# A nanobody against an IrrE N-terminal-like domain-containing protein

Target: MITQEFIIDRRYWKVYVYYDVTSKNATEIVTKLHEIGLPRSYIASAYATLNSNKLNQGLTQTNNRYKTSVIVFTKTSNASQFINSFVHEIGHLSNHIAVTYNLDLNGEEVQYIAGDIAQQMFKRCHTLMCDYCREY

Starting nanobody: EVKLVESGGGLVQPGGSLRLSCAASGSLSGFLMVGWYRQTPGKQRDLVADILSGGVALYGDSVKGRFTISRDNTKNTVYLQMNSLKPEDTAVYYCYGIDSNKNEYWGQGTQVTVSS

Computed backbone of the complex, before any changes:
Amino acid sequence: MITQEFIIDRRYWKVYVYYDVTSKNATEIVTKLHEIGLPRSYIASAYATLNSNKLNQGLTQTNNRYKTSVIVFTKTSNASQFINSFVHEIGHLSNHIAVTYNLDLNGEEVQYIAGDIAQQMFKRCHTLMCDYCREY
Amino acid sequence: EVKLVESGGGLVQPGGSLRLSCAASGSLSGFLMVGWYRQTPGKQRDLVADILSGGVALYGDSVKGRFTISRDNTKNTVYLQMNSLKPEDTAVYYCYGIDSNKNEYWGQGTQVTVSS
């Protein structure tokens, strides 16, 4: 499992990211979801997903009151599957931030937020985007 | 069907201890999470503690360090050890569980009263 945390400076939004997750990591991640104040139903649903041990799964959980999110990527079968999940989960997070600030979901600012998230995440996940790199 | 039944509630003095038990009529091993909520009259139910099927415990902030949750799958029972009890801990305590199919289960509740 690879981990990352960062702040989206323009929005003071704290992000925790977990990469290459298997069911062995489920307890640590659920503990984080509890620490950031997620409802029991969200935590139970996340726990069920993480315990399934399915490849190519992603989730994004947000507590908008505390402006804090957790993003999880389960183990992916290849770089292209990771990139698919990467874009999908960033889309969720950018929308969660946009809704919290009443931004136009069809506007440009939500797209710039998504780009900023992607740029920060790339610092830790770039090896998952390369099939040569994933096993090294 | 699986039923959850609480026991061990009662009256205790401040600083005292109680141990609550939650017995399942079926297999406890099928639960993803089992735990305890509490409710005072006119208020919403508050999380006290959860235990995951992997054995990790999660606690509400007001009970962390004073309460300990544990589970015994061979006895199909979850325990809540409550130490250093305060008047603010007075509530009805409910056992709660979520199974692998995401079905929710609630016990009937047991009264805990912390009073001098």
């Amino acid at each position: 499992m690879i981990t990352q945390e960062f702040i989206i400076d323009r929005r003071y939004w704290k992000v925790y990211v977990y990469y290459d997750v298997t069911s062995k990591n489920a307890t640590e991640i659920v503990t984080k979801l509890h620490e950031i104040g997620l409802p029991r139903s969200y935590i139970a649903s996340a726990y069920a997903t993480l315990n399934s041990n399915k490849l190519n799964q992603g989730l994004t959980q947000t507590n908008n009151r505390y402006k804090t999110s957790v993003i999880v990527f389960t183990k992916t079968s290849n770089a292209s599957q990771f990139i698919n999940s990467f874009v999908h989960e960033i889309g969720h997070l950018s929308n969660h931030i946009a809704v919290t600030y009443n931004l136009d979901l069809n506007g440009e600012e939500v797209q710039y937020i998504a780009g900023d998230i992607a740029q920060q995440m790339f610092k830790r996940c770039h090896t998952l985007m390369c099939d040569y790199c994933r096993e090294y | 069907e699986v039923k959850l039944v609480e026991s061990g509630g009662g009256l205790v003095q401040p600083g005292g201890s109680l141990r609550l038990s939650c017995a399942a009529s079926g297999s406890l091993s099928g639960f993803l999470m089992v735990g305890w909520y509490r409710q005072t009259p006119g208020k919403q139910r508050d999380l006290v503690a959860d235990i995951l099927s992997g054995g990790v415990a999660l606690y509400g902030d007001s009970v962390k360090g004073r309460f300990t949750i544990s589970r015994d799958n061979t006895k199909n029972t979850v325990y809540l050890q409550m130490n250093s009890l305060k008047p603010e801990d007075t509530a009805v305590y409910y056992c709660y569980g979520i199974d692998s199919n995401k079905n929710e289960y609630w016990g009937q509740g047991t009264q805990v009263t912390v009073s001098s």

The site was a mostly helical stretch of the target from Thr27 to Ala48, with Gly37 and Leu38 in a loop. It offered nonpolar surface at Val30, Ile43, Ala44 and Tyr47, and polar groups at His34, Glu35 and Arg40. Both chains are numbered sequentially, with no antibody scheme.

All structures and outcomes here were computed, not measured. Each candidate was made from the parent, the best design up to that point, and compared with it.

## 1. D50L

The binder's Asp50, in CDR2, formed a salt bridge with target Arg40. Binding was evaluated for D50L, which was predicted to hurt it greatly. No reliable complex emerged, possibly because leucine could offer no polar partner to the target.

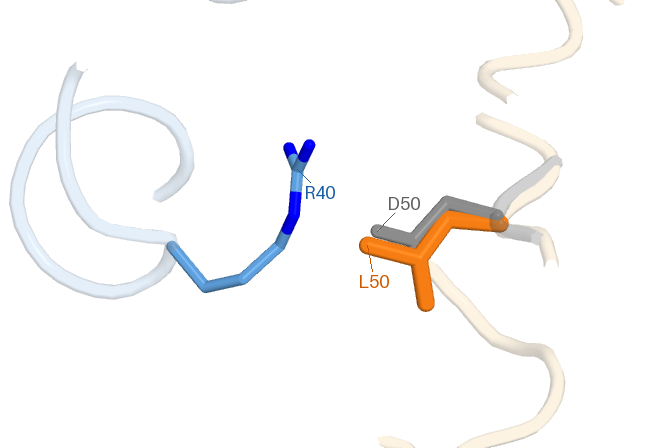
D50L laid onto the parent's pose beside Arg40, with the old side chain gray, the new one orange and target residues blue. Each close-up shows one of several predicted models, with close polar atoms joined by dashes; only those that persist from model to model count as bonds in the text.

## 2. L32F/D50R

Leu32, in the binder's CDR1, rested against target Tyr47 and Ala48, while Asp50 paired with Arg40. After L32F/D50R, the modelled hold was far looser, and the binding mode was uncertain. Placing a positive charge opposite Arg40 was a plausible cause, though the bulkier Phe32 may have contributed.

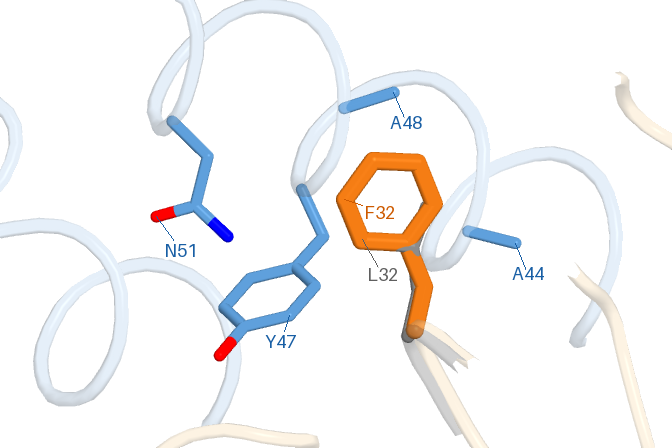
L32F laid onto the parent's pose near target Ala44, Tyr47, Ala48 and Asn51.

## 3. L58R

The binder's Leu58, in CDR2, lay against target His34. L58R was predicted to be highly favorable for binding, and this candidate became the parent.

Arg58 kept that contact and added hydrogen bonds to His34 and to the backbone of His34 and Leu38. Its long reach and multiple donors probably suited the carbonyls exposed where the helix ended. The pose also shifted: binder Leu32 left Ala48 for Ile43 and Ala44, and target Arg40 lost Leu47 and the Asp50 salt bridge but gained a hydrogen bond from framework Tyr37.

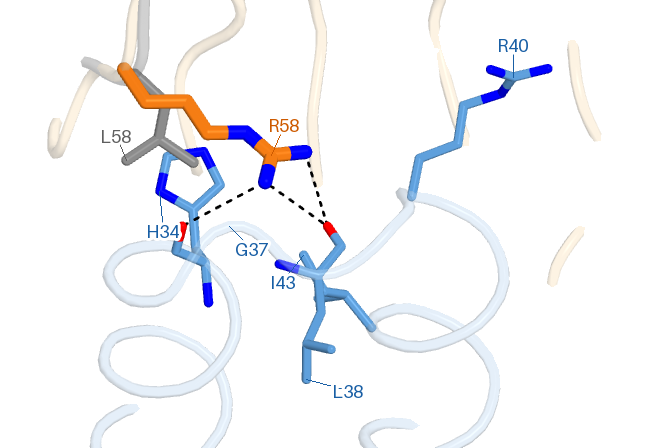
L58R, with the old binder laid onto the new pose, among target His34, Gly37, Leu38, Arg40 and Ile43.

## 4. V56H/K102E

The binder's Val56 (CDR2) touched target Thr31, and Lys102 (CDR3) lay along Ala44, Ser45 and Ala48. Given V56H/K102E, the binder was expected to bind better, and both mutations were carried forward.

His56 kept Thr31, reached Glu35 and hydrogen-bonded to His34, whereas Glu102 touched the same residues as lysine had. The added contacts pointed to histidine, a ring able to both pack and hydrogen-bond, but this candidate did not separate the two mutations.

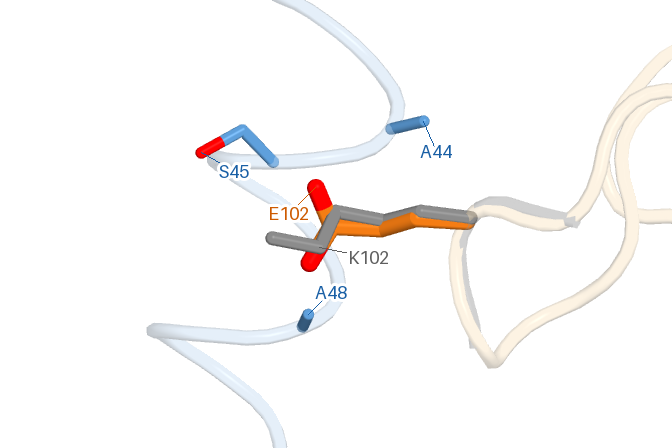
K102E beside target Ala44, Ser45 and Ala48.

## 5. I51L/L52R/R58F

In the binder's CDR2, Ile51 grazed target His34, Leu52 contacted Thr31 and His34, and Arg58 bonded to His34 and Leu38. The predicted effect of I51L/L52R/R58F was severely detrimental. The complex could not be placed with confidence. Phenylalanine could not supply arginine's hydrogen bonds, and Arg52 may have crowded the helix.

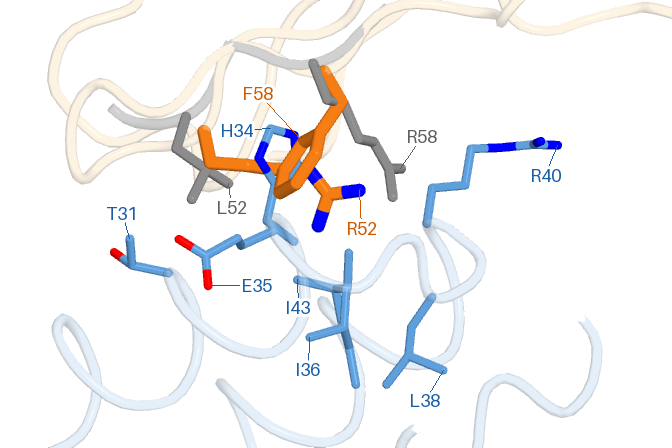
R58F and L52R laid onto the parent's pose near target Thr31, His34, Glu35 and Leu38.

## 6. L52F/A57L

The binder's Leu52 sat against target Thr31 and His34, which Ala57 only brushed. Evaluated for binding, L52F/A57L was predicted to do considerable harm.

Phe52 added Val30 to its contacts, Leu57 remained peripheral, and binder Met33 reached His34. These contacts did not explain the loss.

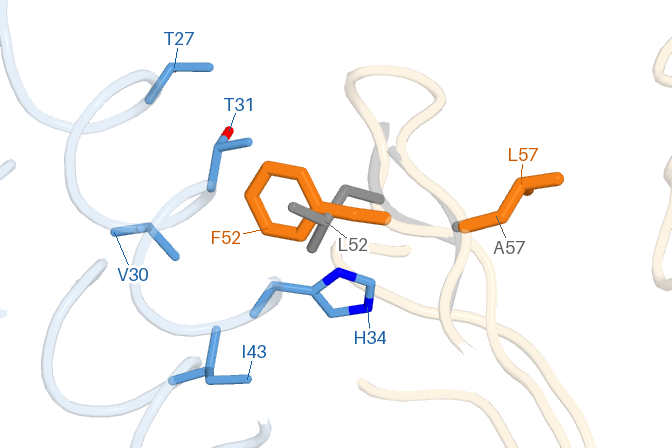
L52F and A57L with target Thr27, Val30, Thr31, His34 and Ile43.

## 7. Y96T

Tyr96, at the base of the binder's CDR3, leaned on target Arg40. After Y96T, the modelled hold was about as tight as the parent's, and the parent was retained.

Thr96 touched Arg40 and hydrogen-bonded to it, but Arg40 lost its hydrogen bond with binder Tyr37 and its contact with Trp106. The gain and losses may have cancelled.

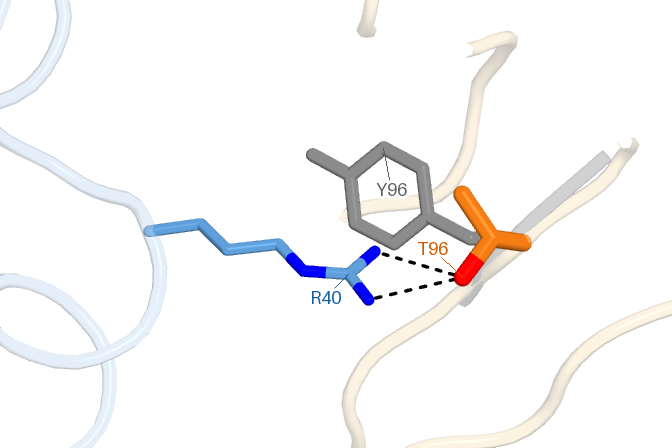
Y96T beside target Arg40.

## 8. L32V/L52D

The binder's Leu32 covered target Ala44 and Tyr47, and Leu52 met Thr31 and His34. L32V/L52D was computed to be very unfavorable for binding, and gave no dependable pose. Valine shortened one nonpolar contact and aspartate put a charge into another, so either could have been responsible.

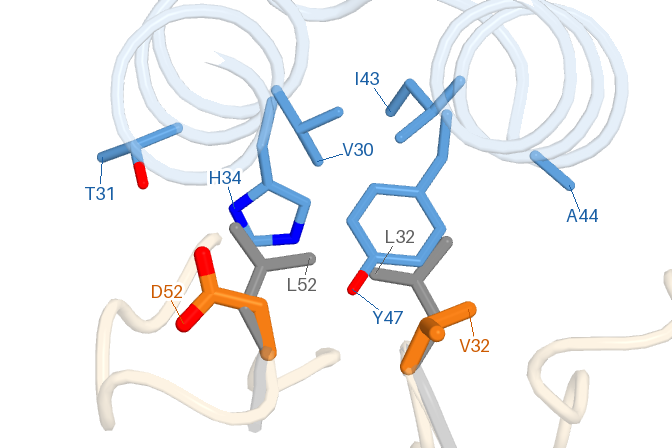
L32V and L52D laid onto the parent's pose near target Thr31, His34, Ala44 and Tyr47.

## 9. R58T/E104D

The binder's Arg58 bonded to target His34 and Leu38, while Glu104, in CDR3, formed a salt bridge with Arg40. With R58T/E104D, the binder was expected to bind much worse. Its placement was uncertain, perhaps because the shorter side chains could no longer reach their polar partners.

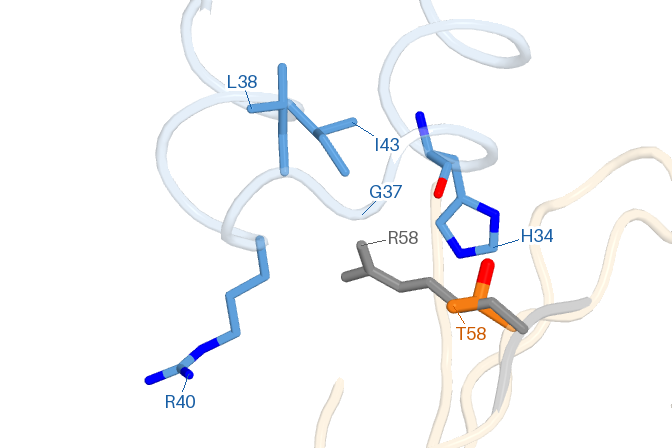
R58T laid onto the parent's pose near target His34, Gly37, Leu38 and Arg40.

## 10. M33Y/I98Y

The binder's Met33 (CDR1) contacted target Arg40 and Ile43, and Ile98 (CDR3) contacted Arg40 and Ala44. The modelled effect of M33Y/I98Y was strongly detrimental.

Both tyrosines lost Arg40, with Tyr33 lying against His34 and Ile43, and Tyr98 against Ala44 and Tyr47. CDR3 gained hydrogen bonds to Tyr47 and Asn51, but the Tyr37 bond to Arg40 disappeared, as did contacts from Leu32 to Ala44 and from His56 to Thr31. The rings were probably too bulky for the middle of the interface.

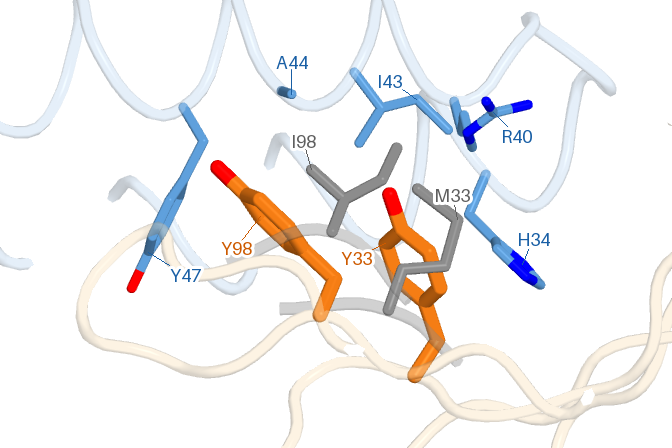
M33Y and I98Y among target His34, Arg40, Ile43, Ala44 and Tyr47.

## 11. M33I/R58K

The binder's Met33 lay against target Arg40 and Ile43, and Arg58 engaged His34 and the Leu38 backbone. Binding was evaluated for M33I/R58K, which was predicted to weaken it.

Ile33 kept methionine's partners. Lys58 touched His34 and Gly37 and bonded to the Glu35 backbone, giving up arginine's hydrogen bonds. Target Arg40 regained its salt bridge with Asp50 but lost Tyr37 and its salt bridge with Glu104. Positive charge alone seemed insufficient at position 58, although Ile33 may have shared the blame.

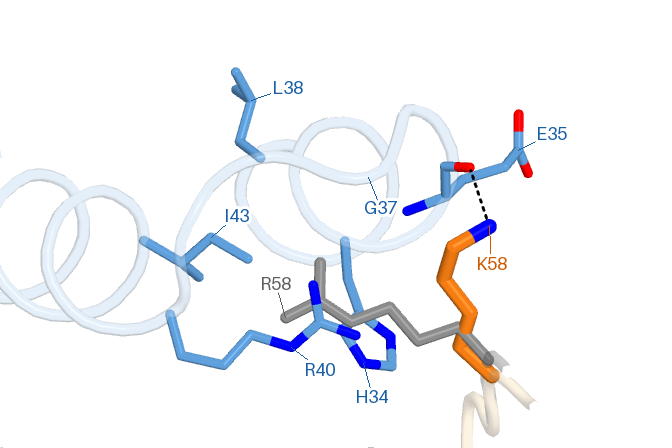
R58K with target His34, Glu35, Gly37, Leu38, Arg40 and Ile43.

## 12. D50N/L52I/R58K

The binder's Asp50, Leu52 and Arg58 all converged on target His34, with Asp50 hydrogen-bonding to it in this parent. After D50N/L52I/R58K, the predicted hold was far looser, and no trustworthy arrangement was found. Each mutation was conservative, but together they may have spoiled a close fit around one histidine.

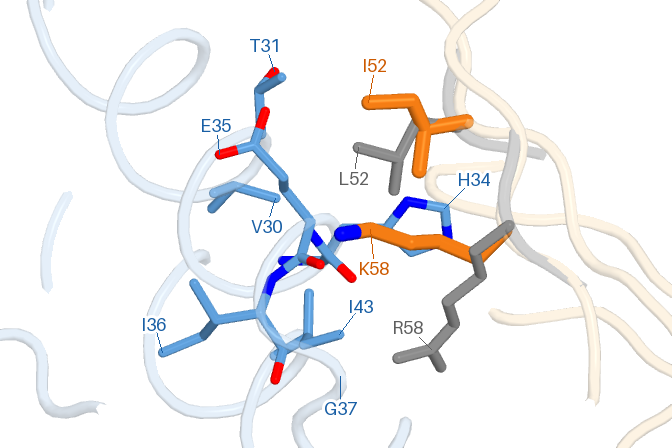
R58K and L52I laid onto the parent's pose near target Val30, Thr31, His34 and Glu35.

## 13. D50T/L52V/E104Q

The binder's Asp50 and Leu52 met target His34, and Glu104 paired with Arg40. D50T/L52V/E104Q was predicted to be highly unfavorable, and the binding mode was unresolved. Removing two negative charges and shortening the leucine plausibly weakened the contacts at both His34 and Arg40.

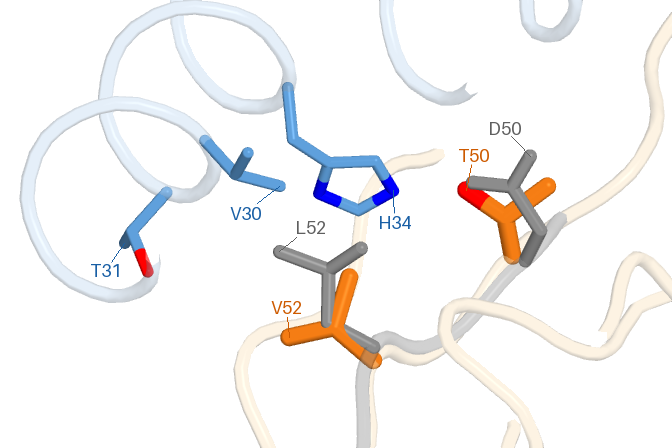
L52V and D50T laid onto the parent's pose near target Val30, Thr31 and His34.

## 14. G54W/D99T/S100T

The binder's Gly54 (CDR2) and Asp99 (CDR3) had no consistent target contact, while Ser100 touched Tyr47. Given G54W/D99T/S100T, the binder was expected to bind better, and this candidate became the parent.

Trp54 spread across target Thr27, Val30 and Tyr47 and hydrogen-bonded to Thr31, which binder Leu52 no longer touched. Thr99 still lacked a steady partner, and Thr100 stayed on Tyr47. The indole covering this partly nonpolar patch was the likeliest source of the gain, though it was not tested alone.

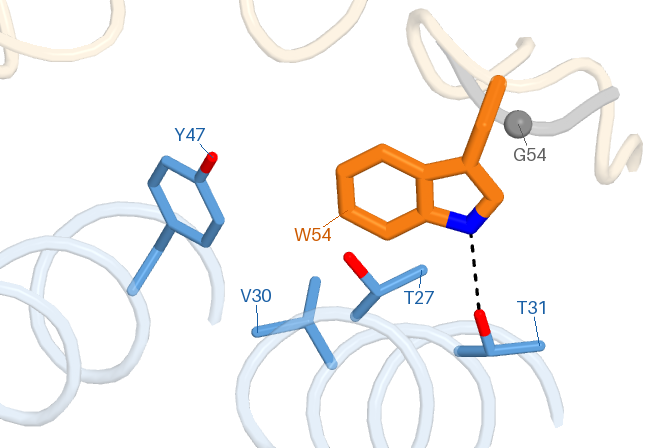
G54W against target Thr27, Val30, Thr31 and Tyr47.

## 15. D50M/W54Q/H56N

The binder's Asp50 and His56 hydrogen-bonded to target His34, and Trp54 covered the patch around Val30. The computed effect of D50M/W54Q/H56N was severely detrimental. No credible complex resulted, perhaps because two rings and a carboxylate were removed at once.

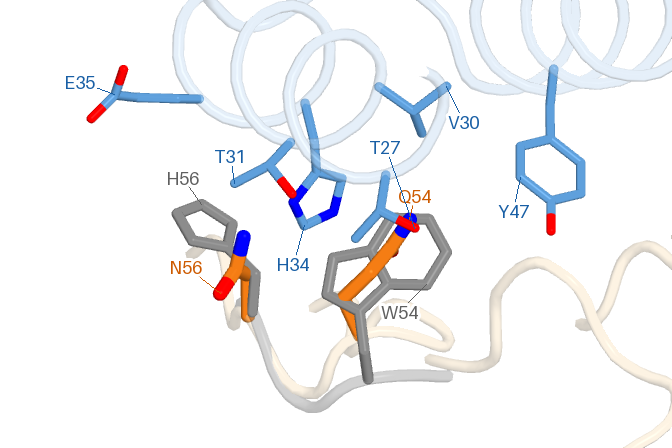
W54Q and H56N laid onto the parent's pose near target Thr27, Val30, Thr31, His34, Glu35 and Tyr47.

## 16. E102K

The binder's Glu102 lay along target Ala44 and Ser45. Evaluated for binding, E102K was predicted neither to help nor to hurt, and the parent was kept.

Lys102 touched the same uncharged residues, so charge appeared to matter little here. This supported V56H as the useful mutation in candidate 4, although the background had since changed.

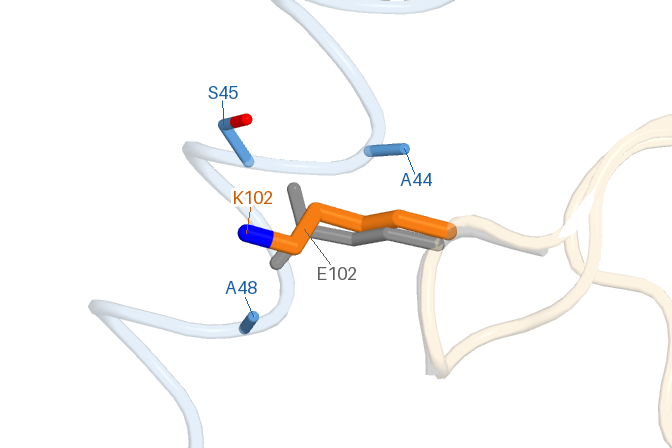
E102K beside target Ala44, Ser45 and Ala48.

## The final design

The best design was candidate 14, carrying G54W/V56H/L58R/D99T/S100T/K102E. It had a confidently modelled interface and was predicted to bind far better than the starting nanobody.

Final nanobody: EVKLVESGGGLVQPGGSLRLSCAASGSLSGFLMVGWYRQTPGKQRDLVADILSWGHARYGDSVKGRFTISRDNTKNTVYLQMNSLKPEDTAVYYCYGITTNENEYWGQGTQVTVSS

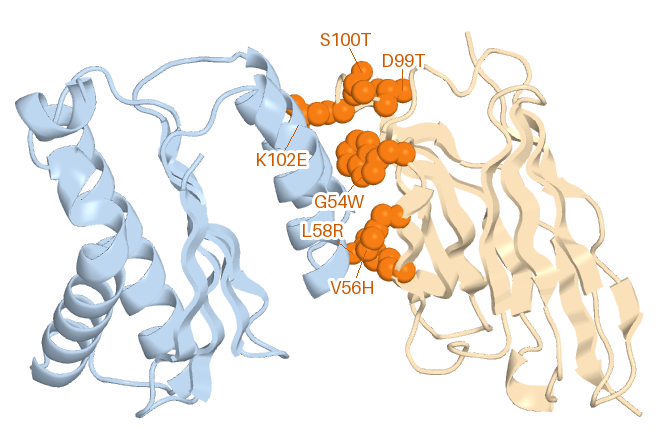
The final complex, with the target pale blue, the binder pale orange and side chains that differ from the start as orange spheres.

## What this target wants

The predictions favored a CDR2 that surrounded target His34 with hydrogen-bonding side chains: Asp50, His56 and above all Arg58, which also reached the Leu38 backbone and was the only gain traced to a single mutation. Next to these, they favored leucine at 52 and a large aromatic, tryptophan, at 54 over target Thr27, Val30 and Tyr47.

Along the target's second helix, the preferred designs kept the binder's medium-sized nonpolar Leu32, Met33 and Ile98 against Ile43 and Ala44. Target Arg40 was enclosed by binder Tyr37, Tyr96 and Trp106 and paired with Glu104. Position 96 tolerated threonine, and 102 accepted either charge.

The predictions argued against replacing the binder's Asp50, Leu52 or Arg58, shortening or neutralizing Glu104, and putting tyrosines at 33 and 98. Apart from D50L, those warnings came from combined mutations, so the cost of each alone remained uncertain.